# Mutating an antibody Fv against a YgiT-type zinc finger protein

A phenylalanine on one strand of the target met the starting antibody in two ways: its backbone hydrogen-bonded to CDR-H3, and aromatic side chains from the same loop packed against it. The target was a bacterial YgiT-type zinc finger domain-containing protein, possibly a single domain of it. All structures and binding effects described here were computed, and nothing was measured.

Target sequence: MNPDFCEYCNAPLNGSEKLVTVYRRRKGQHFIFEHVPARVCPRCGERYFSAKVVREMDRLMRKRKTRASIVPVPVIALKPAV

Starting Fv: VH: QVQLQESGPGLVKPSETLSLTCTVSGGSITNGRYRWGWIRQPPGKGLEWIGSILYTGNTRYNPSLKSRVTISVDTSKNQFSLKMNSMTAADTAVYYCARVAGYRFGGYPVPFALYFDYWGQGTLVTVSS VL: QSALTQPPSVSGAPGQRVAISCTGSSALIGEDTMVHWYQQLPRTAPKLLIYGDDKRASGVPDRFSGSQSGTSASLVITGLQPEDEADYFCQSQDSSTRELVFGTGTKVTVL

Computed backbone of the complex, before any changes:
């Protein structure tokens, strides 16, 4: 059975699917997944991925050759305040 | 670090009600990321999920036990409890409380992926006259 | 009604590889669900070992690995050590009922 309702606030999830951008880091590599289907609770904002979608992202991160755009991204170390 | 501790009587007479409490320390029972569960294990046998509760009072029960089981929370004491009516010798087991977590990917929960990440030490409950 | 079936026992000598299977219906092990594993040392509480099919819990050595394919999951112990002698349980959540279901358990004996 698919979750038709949010587990936290019991709001309906039907028709709540959105495409989101997901950042992940694996073995020092950075991955940005775009257009990832997620269901988003309209009341509390909790976001859900299916196990199938998670397995696919995990598979793509482990693959040595994945079709991907390469984008330079600044990495800025923030100095701690005293 | 979260710790769970079962408390309650170790001996229950047939037909009477078992009452157990689990005290949670090192974390708050009102953290909405977690549920709180009871599991039992008859001596020398496997594990059986009894039920779980979210701090809001929402419960789920094993259907084979549902008619005799009530799980409740006391958020002011950071505790949750199990009551099981009409105890028989078949209910003799070690009873565990446990924290129920959901698998998350990049901060997103995955449905149908609940597991037990911290367990109490267990308490033996013997049903005997 | 749901059941996760494991072999009752497996054994191996120190340094060897053992594998523990966990099988069930597609509602218990399938595209919509994940499998978790627990280790129970003699006279102790179970401890989380593997979650989300293949993720090791904190402090678990990498000789423990998990996988899922079809309606079956597997826990593999390589480099078997005497302290690995324990009962092992798989667990999942039924995608139709949301019930939490443990496997029948496997005793690992180190020869």
């Amino acid at each position: 059975m698919n979750p038709d309702f949010c587990e936290y606030c019991n709001a309906p999830l039907n028709g709540s699917e959105k495409l989101v951008t997901v950042y992940r880091r694996r073995k020092g590599q950075h991955f940005i997944f775009e257009h990832v289907p997620a269901r988003v609770c309209p009341r509390c904002g909790e976001r859900y991925f299916s196990a199938k979608v998670v397995r696919e992202m995990d598979r793509l991160m482990r693959k040595r050759k994945t079709r991907a755009s390469i984008v330079p991204v600044p990495v800025i170390a923030l100095k701690p305040a005293v | 670090q979260v710790q769970l501790q079962e408390s309650g009587p170790g001996l229950v007479k047939p037909s009477e009600t078992l009452s157990l409490t689990c005290t949670v320390s090192g974390g708050s029972i009102t953290n909405g990321r977690y549920r709180w569960g009871w599991i039992r294990q008859p001596p020398g046998k496997g594990l059986e999920w009894i039920g779980s509760i979210l701090y809001t009072g929402n419960t789920r029960y094993n259907p084979s036990l549902k008619s005799r089981v009530t799980i409740s929370v006391d958020t002011s004491k950071n505790q949750f409890s199990l009551k099981m009516n009409s105890m028989t010798a078949a209910d003799t087991a070690v009873y565990y409380c446990a924290r129920v977590a959901g698998y998350r990917f990049g901060g997103y929960p995955v449905p149908f992926a609940l597991y037990f990440d911290y367990w109490g030490q267990g308490t033996l409950v013997t049903v005997s006259s | 009604q749901s059941a996760l079936t494991q072999p009752p026992s497996v054994s191996g000598a120190p340094g060897q590889r053992v594998a523990i299977s966990c099988t069930g219906s597609s509602a218990l092990i399938g595209e919509d669900t994940m499998v978790h594993w627990y280790q129970q040392l003699p006279r102790t509480a179970p401890k989380l070992l593997i979650y989300g099919d293949d993720k090791r819990a904190s402090g678990v050595p990498d000789r423990f690995s998990g996988s899922q394919s079809g309606t079956s999951a597997s826990l593999v112990i390589t480099g078997l050590q005497p302290e690995d002698e324990a009962d092992y349980f798989c667990q999942s959540q039924d995608s139709s009922t949301r019930e939490l279901v443990f496997g029948t358990g496997t005793k690992v004996t180190v020869l």

Numbering is sequential along each chain rather than by an antibody scheme. Antibody residues carry VH or VL, and unprefixed residues belong to the target. Each variant was built on, and compared with, the best design so far, called the template.

## VL E31D

VL E31D came out level with the template in the prediction and was not kept. The CDR-L1 glutamate had made a backbone hydrogen bond to R55. The shorter aspartate engaged K52 instead, through packing, a salt bridge and a main-chain hydrogen bond, apparently an even trade along this basic stretch of helix.

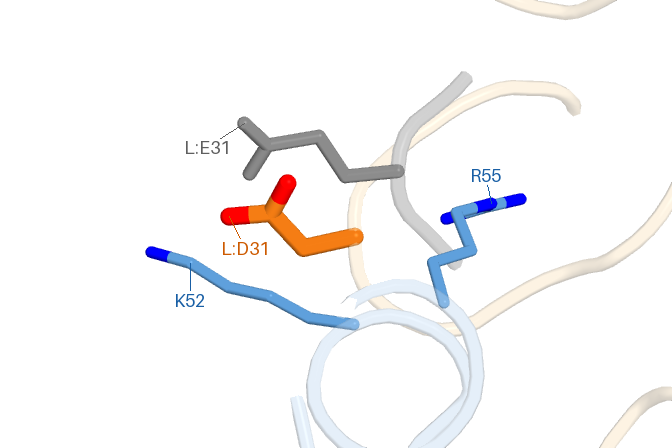
VL E31D beside K52 and R55, with the old side chain gray, the new one orange and target residues blue. Only one of the repeated predictions is pictured each time, with dashes for its possible hydrogen bonds; the text follows the consensus of the predictions, so the two can differ.

## VH P111N

The prediction could not separate VH P111N from the template, so proline stayed. That CDR-H3 proline had only grazed E7, R39, F49 and S50. Asparagine packed against Y48 and bonded backbone to backbone with F49, without evident benefit.

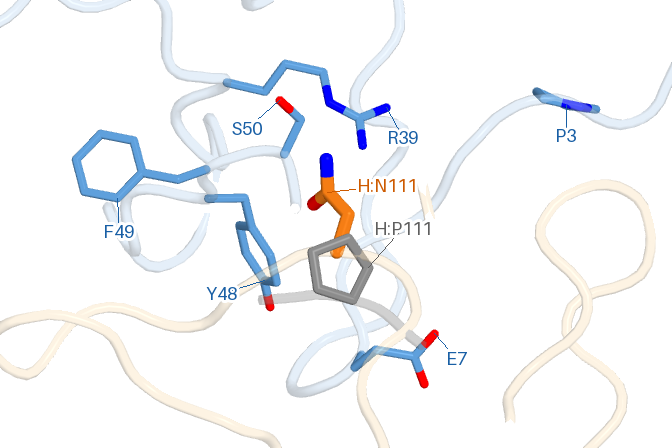
VH P111N among E7, R39, Y48, F49 and S50.

## VH Y108R and P109G, VL D54N and R98Q

Combining VH Y108R and P109G with VL D54N and R98Q put the variant behind in the prediction. In the template, VH Y108 and VH P109 had lain along the strand from E46 to F49. VL D54 had paired with R62 while sitting near the like-charged D58, and VL R98 had brushed the target's N-terminus. The variant could not be placed reliably, and no single mutation could be blamed.

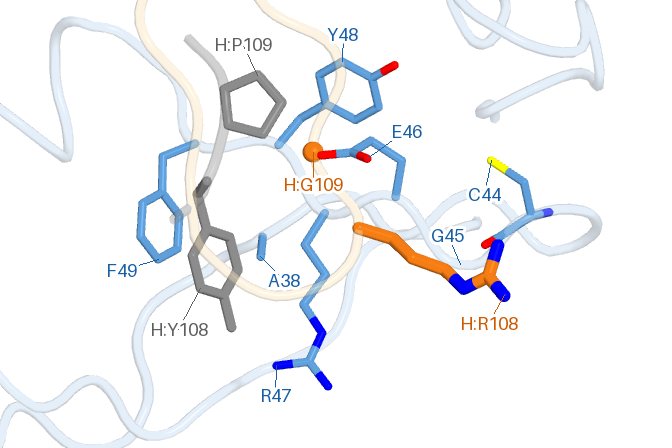
VH Y108R and P109G overlaid on the template's pose, near E46, R47, Y48 and F49.

## VH Y108L

On its own, VH Y108L came out behind in the prediction. The tyrosine had rested against R47 and F49, and the leucine variant gave no dependable binding geometry. A broad ring probably suited those neighbours better than a smaller, branched side chain.

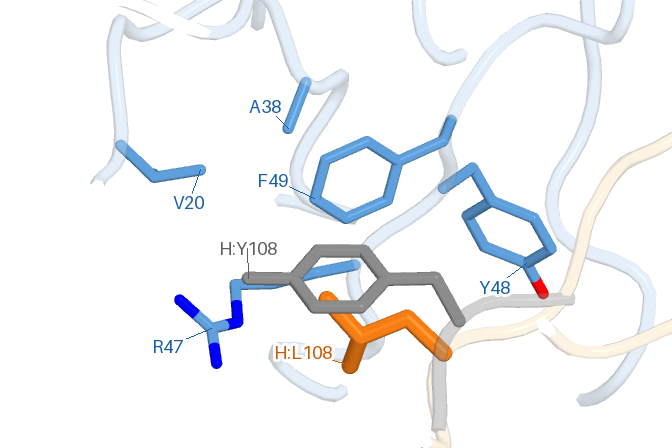
VH Y108L with V20, A38, R47, Y48 and F49.

## VH G32I, G107K, V110P and F112L

The variant carrying VH G32I, G107K, V110P and F112L fell far behind in the prediction. The glycines had lightly touched Y8 and E46, respectively, while VH V110 had packed against A51 and VH F112 against M1. No trustworthy pose emerged. Replacing glycines and adding a proline may have distorted the loops, though the effects could not be separated.

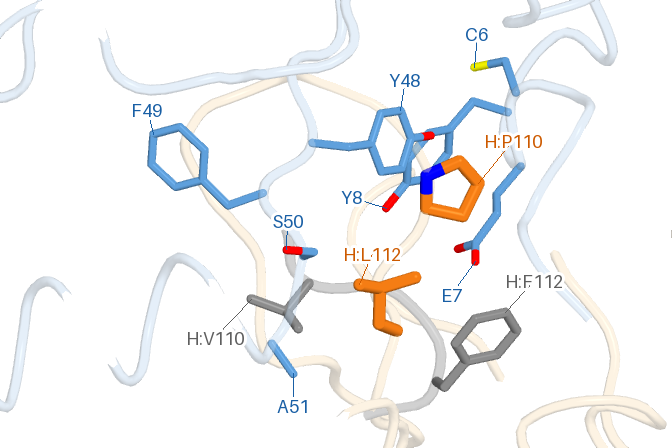
VH V110P and F112L overlaid on the template's pose, near E7, Y48, F49 and A51.

## VL S96W

VL S96W left the prediction essentially unchanged and was set aside. The CDR-L3 serine had skimmed M1, and tryptophan merely skimmed N2 and P3. The large ring seemed to find nowhere to bury itself at this edge.

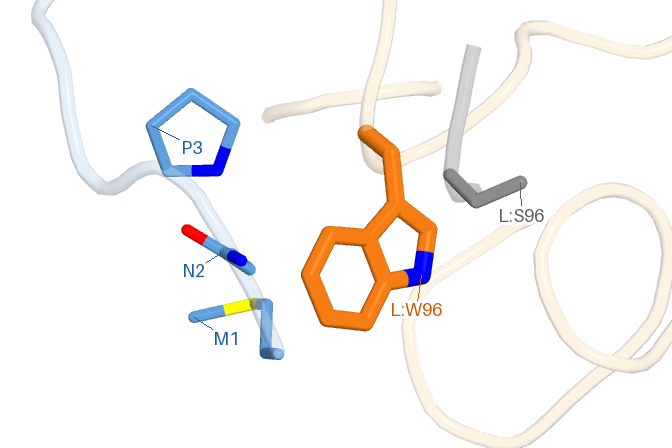
VL S96W near M1, N2 and P3.

## VH P111R

VH P111R came out ahead in the prediction and became the template. Where proline had made only glancing contacts, arginine formed a salt bridge with D4, packed against Y48 and bonded to the F49 backbone, despite lying near the positive R39. VH V110 also reached V54. Asparagine had made the same Y48 and F49 contacts without a gain, so the reach to D4 was a plausible difference in this setting.

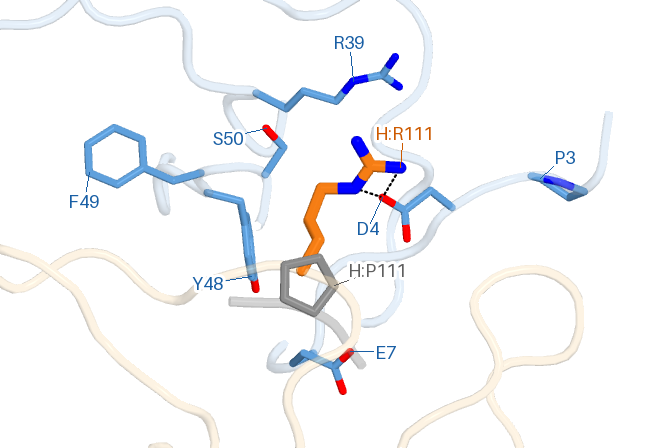
VH P111R with D4, R39, Y48 and F49.

## VH P109K

With VH P109K, the design moved far ahead in the prediction, and the mutation was carried forward. Proline had packed along E46, R47 and Y48 and made a main-chain bond with F49. Lysine kept the Y48 and F49 contacts and added a main-chain bond with R47. Nearby, the VH G107 backbone bonded to R47, and VH Y108 spread onto A38 and Y48.

Proline has no amide hydrogen to donate, so replacing it probably let the loop pair more fully with the target strand. Glycine could also have supplied that donor, but it had been tried only alongside other mutations, including loss of VH Y108.

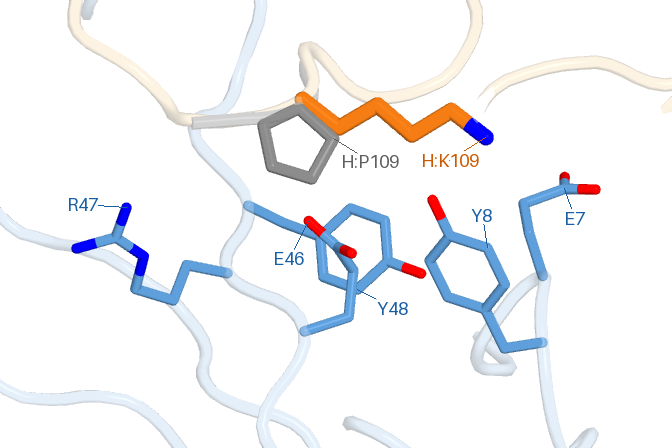
VH P109K with E7, Y8, E46, R47 and Y48.

## VH F112H

VH F112H finished even with the template in the prediction and was not adopted. The phenylalanine by then only grazed D4, and histidine held no persistent contact, suggesting that the position contributed little. A new hydrogen bond from VH Y55 to Y8 brought no clear advantage.

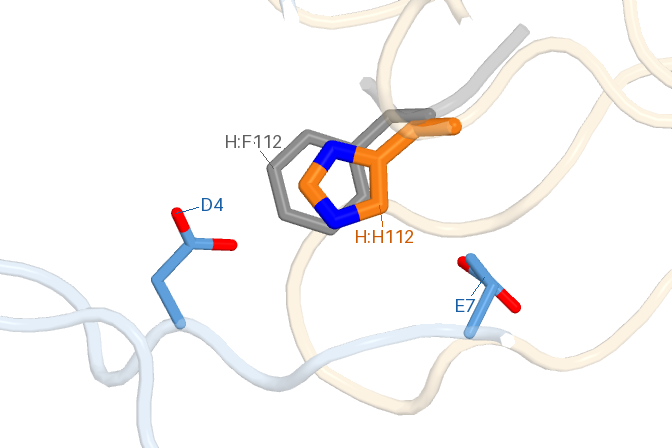
VH F112H near D4 and E7.

## VH R35S, F105G and Y108R, VL G30S

The prediction placed VH R35S, F105G and Y108R with VL G30S far behind the template. VH F105 had nestled among R24, F49, V54, M57 and M61, and VH Y108 had covered V20, A38 and R47 through F49. VH R35 and VL G30 had only light contacts, with E7 and R55 respectively. The variant had no reliable pose. Losing both aromatic rings was the likeliest cause, although VH F105G was never tested alone.

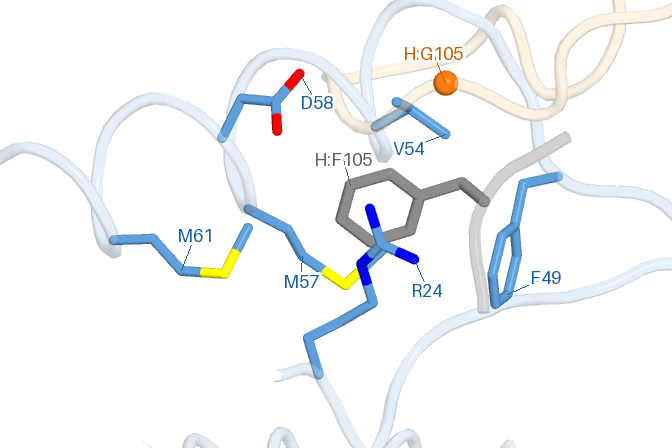
VH F105G overlaid on the template's pose, among R24, F49, V54, M57 and M61.

## VL R98K

VL R98K made no appreciable difference to the prediction, and arginine remained. Its packing against F5 dwindled to a light touch with lysine, while VH K109 gained a salt bridge to E7. These shifts may have offset each other.

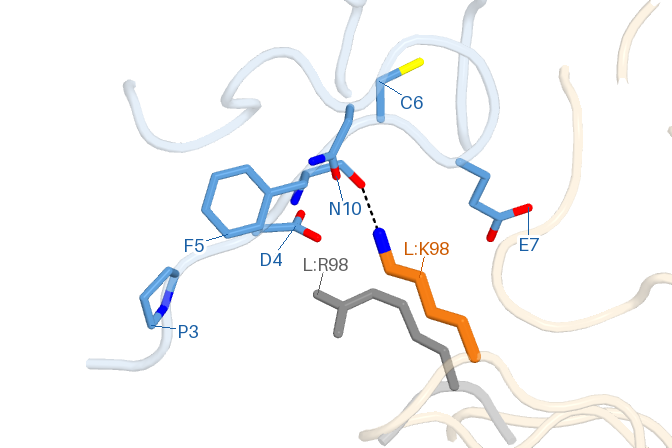
VL R98K near D4, F5, E7 and N10.

## VH N31I, Y55E, R104E and F112H

Together, VH N31I, Y55E, R104E and F112H came out ahead in the prediction, and all entered the template. VH Y55 in CDR-H2 had lacked a stable contact, whereas the glutamate packed against Y8 and hydrogen-bonded to it. VH R104E gave up a salt bridge to E46, but VH R33 took over that partner and also packed against Y8, and VH R60 paired with E7.

VH position 31 made no lasting contact before or after, and VH position 112 still only brushed D4. The gain plausibly arose around E7 and Y8, but could not be assigned to one mutation.

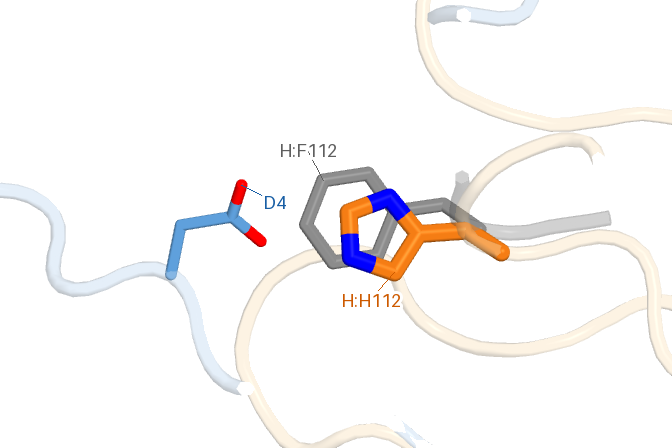
VH F112H, one of the mutations in this variant, beside D4.

## VH L114Y

VH L114Y was on a par with the template in the prediction and was not retained. Both side chains leaned on E7, so the ring appeared to add little, even with extra packing between VH R33 and E46.

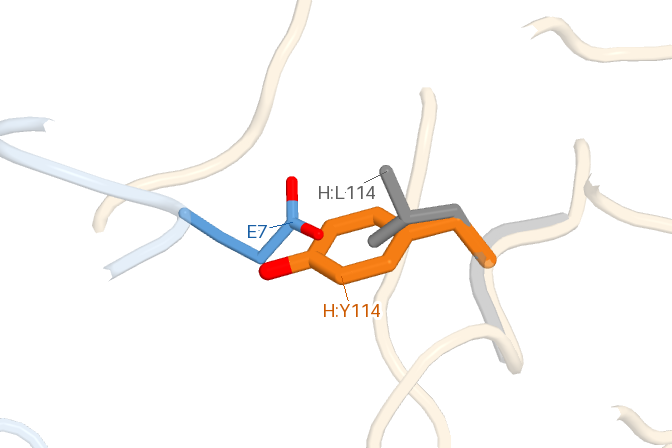
VH L114Y beside E7.

## VH R111P

The reversion VH R111P came out level in the prediction, and the template kept arginine. Proline retained packing with Y48 but lost the D4 salt bridge, the S50 contact and the bonds to the F5 and F49 backbones. The VH R60 bridge to E7 and VL E31 packing against K52 also went, while VH R33 gained packing with E46. The contacts did not explain the tie; perhaps the intervening mutations had made the arginine dispensable.

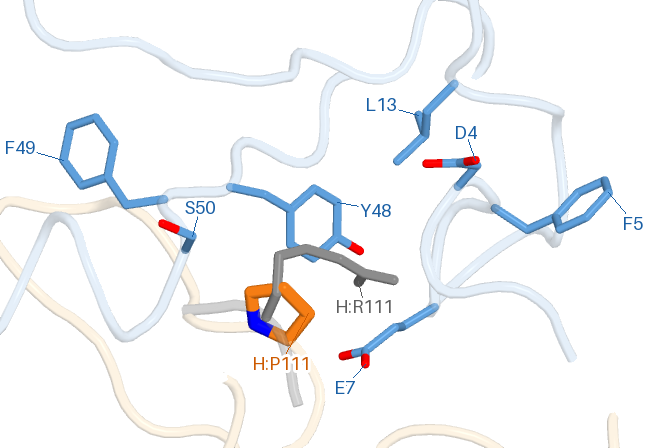
VH R111P with D4, F5, Y48, F49 and S50.

## VH Y108E

VH Y108E dropped behind the template in the prediction. Glutamate formed a salt bridge with R47 and still touched F49, but surrendered the tyrosine's packing with V20, A38 and Y48. The hydrogen bonds from VH G107 to R47 and VH E55 to Y8 disappeared, VH F105 traded F49 for D58, and VH K109 picked up Y8. A charge pair apparently could not replace the ring's broad coverage.

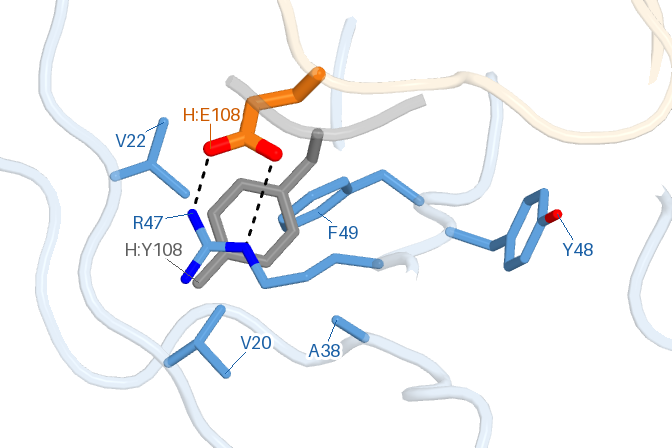
VH Y108E among V20, A38, R47, Y48 and F49.

## The final design

The best design carried VH N31I, Y55E, R104E, P109K, P111R and F112H, with VL unchanged. It came out far ahead of the starting Fv in the prediction, with a confidently modelled interface.

Final Fv: VH: QVQLQESGPGLVKPSETLSLTCTVSGGSITIGRYRWGWIRQPPGKGLEWIGSILETGNTRYNPSLKSRVTISVDTSKNQFSLKMNSMTAADTAVYYCARVAGYEFGGYKVRHALYFDYWGQGTLVTVSS VL: QSALTQPPSVSGAPGQRVAISCTGSSALIGEDTMVHWYQQLPRTAPKLLIYGDDKRASGVPDRFSGSQSGTSASLVITGLQPEDEADYFCQSQDSSTRELVFGTGTKVTVL

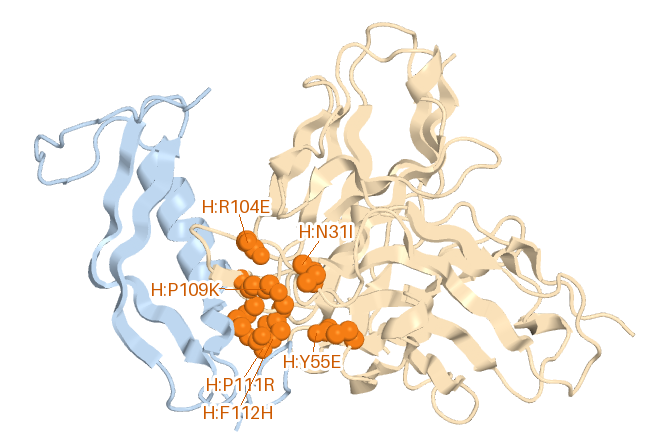
The whole final complex, with the target pale blue, the Fv pale orange and side chains that differ from the start as orange spheres.

## What this target wanted from a binder

The predictions favored a CDR-H3 that paired its backbone with R47 and F49. The largest gain came from lysine in place of proline at VH 109, probably through its backbone donor. Aromatic rings accompanied that pairing: tyrosine at VH 108 did better than leucine or glutamate, and phenylalanine at VH 105 covered the hydrophobic patch of F49, V54, M57 and M61. Arginine at VH 111 reached D4 and helped initially, though it later proved replaceable.

Around this core, the favored model met E7 and E46 with VH R33, VH R35 and VH R60, and Y8 with VH L54 and VH E55. On the helix, VL D53, VL D54 and VL K55 complemented R55, R62 and D58, respectively, though none was tested alone.

The predictions gave no reward for extra bulk at VL 96 or VH 114. They argued against replacing VH Y108, and against combinations that stripped the CDR-H3 aromatics or replaced loop glycines while adding a proline.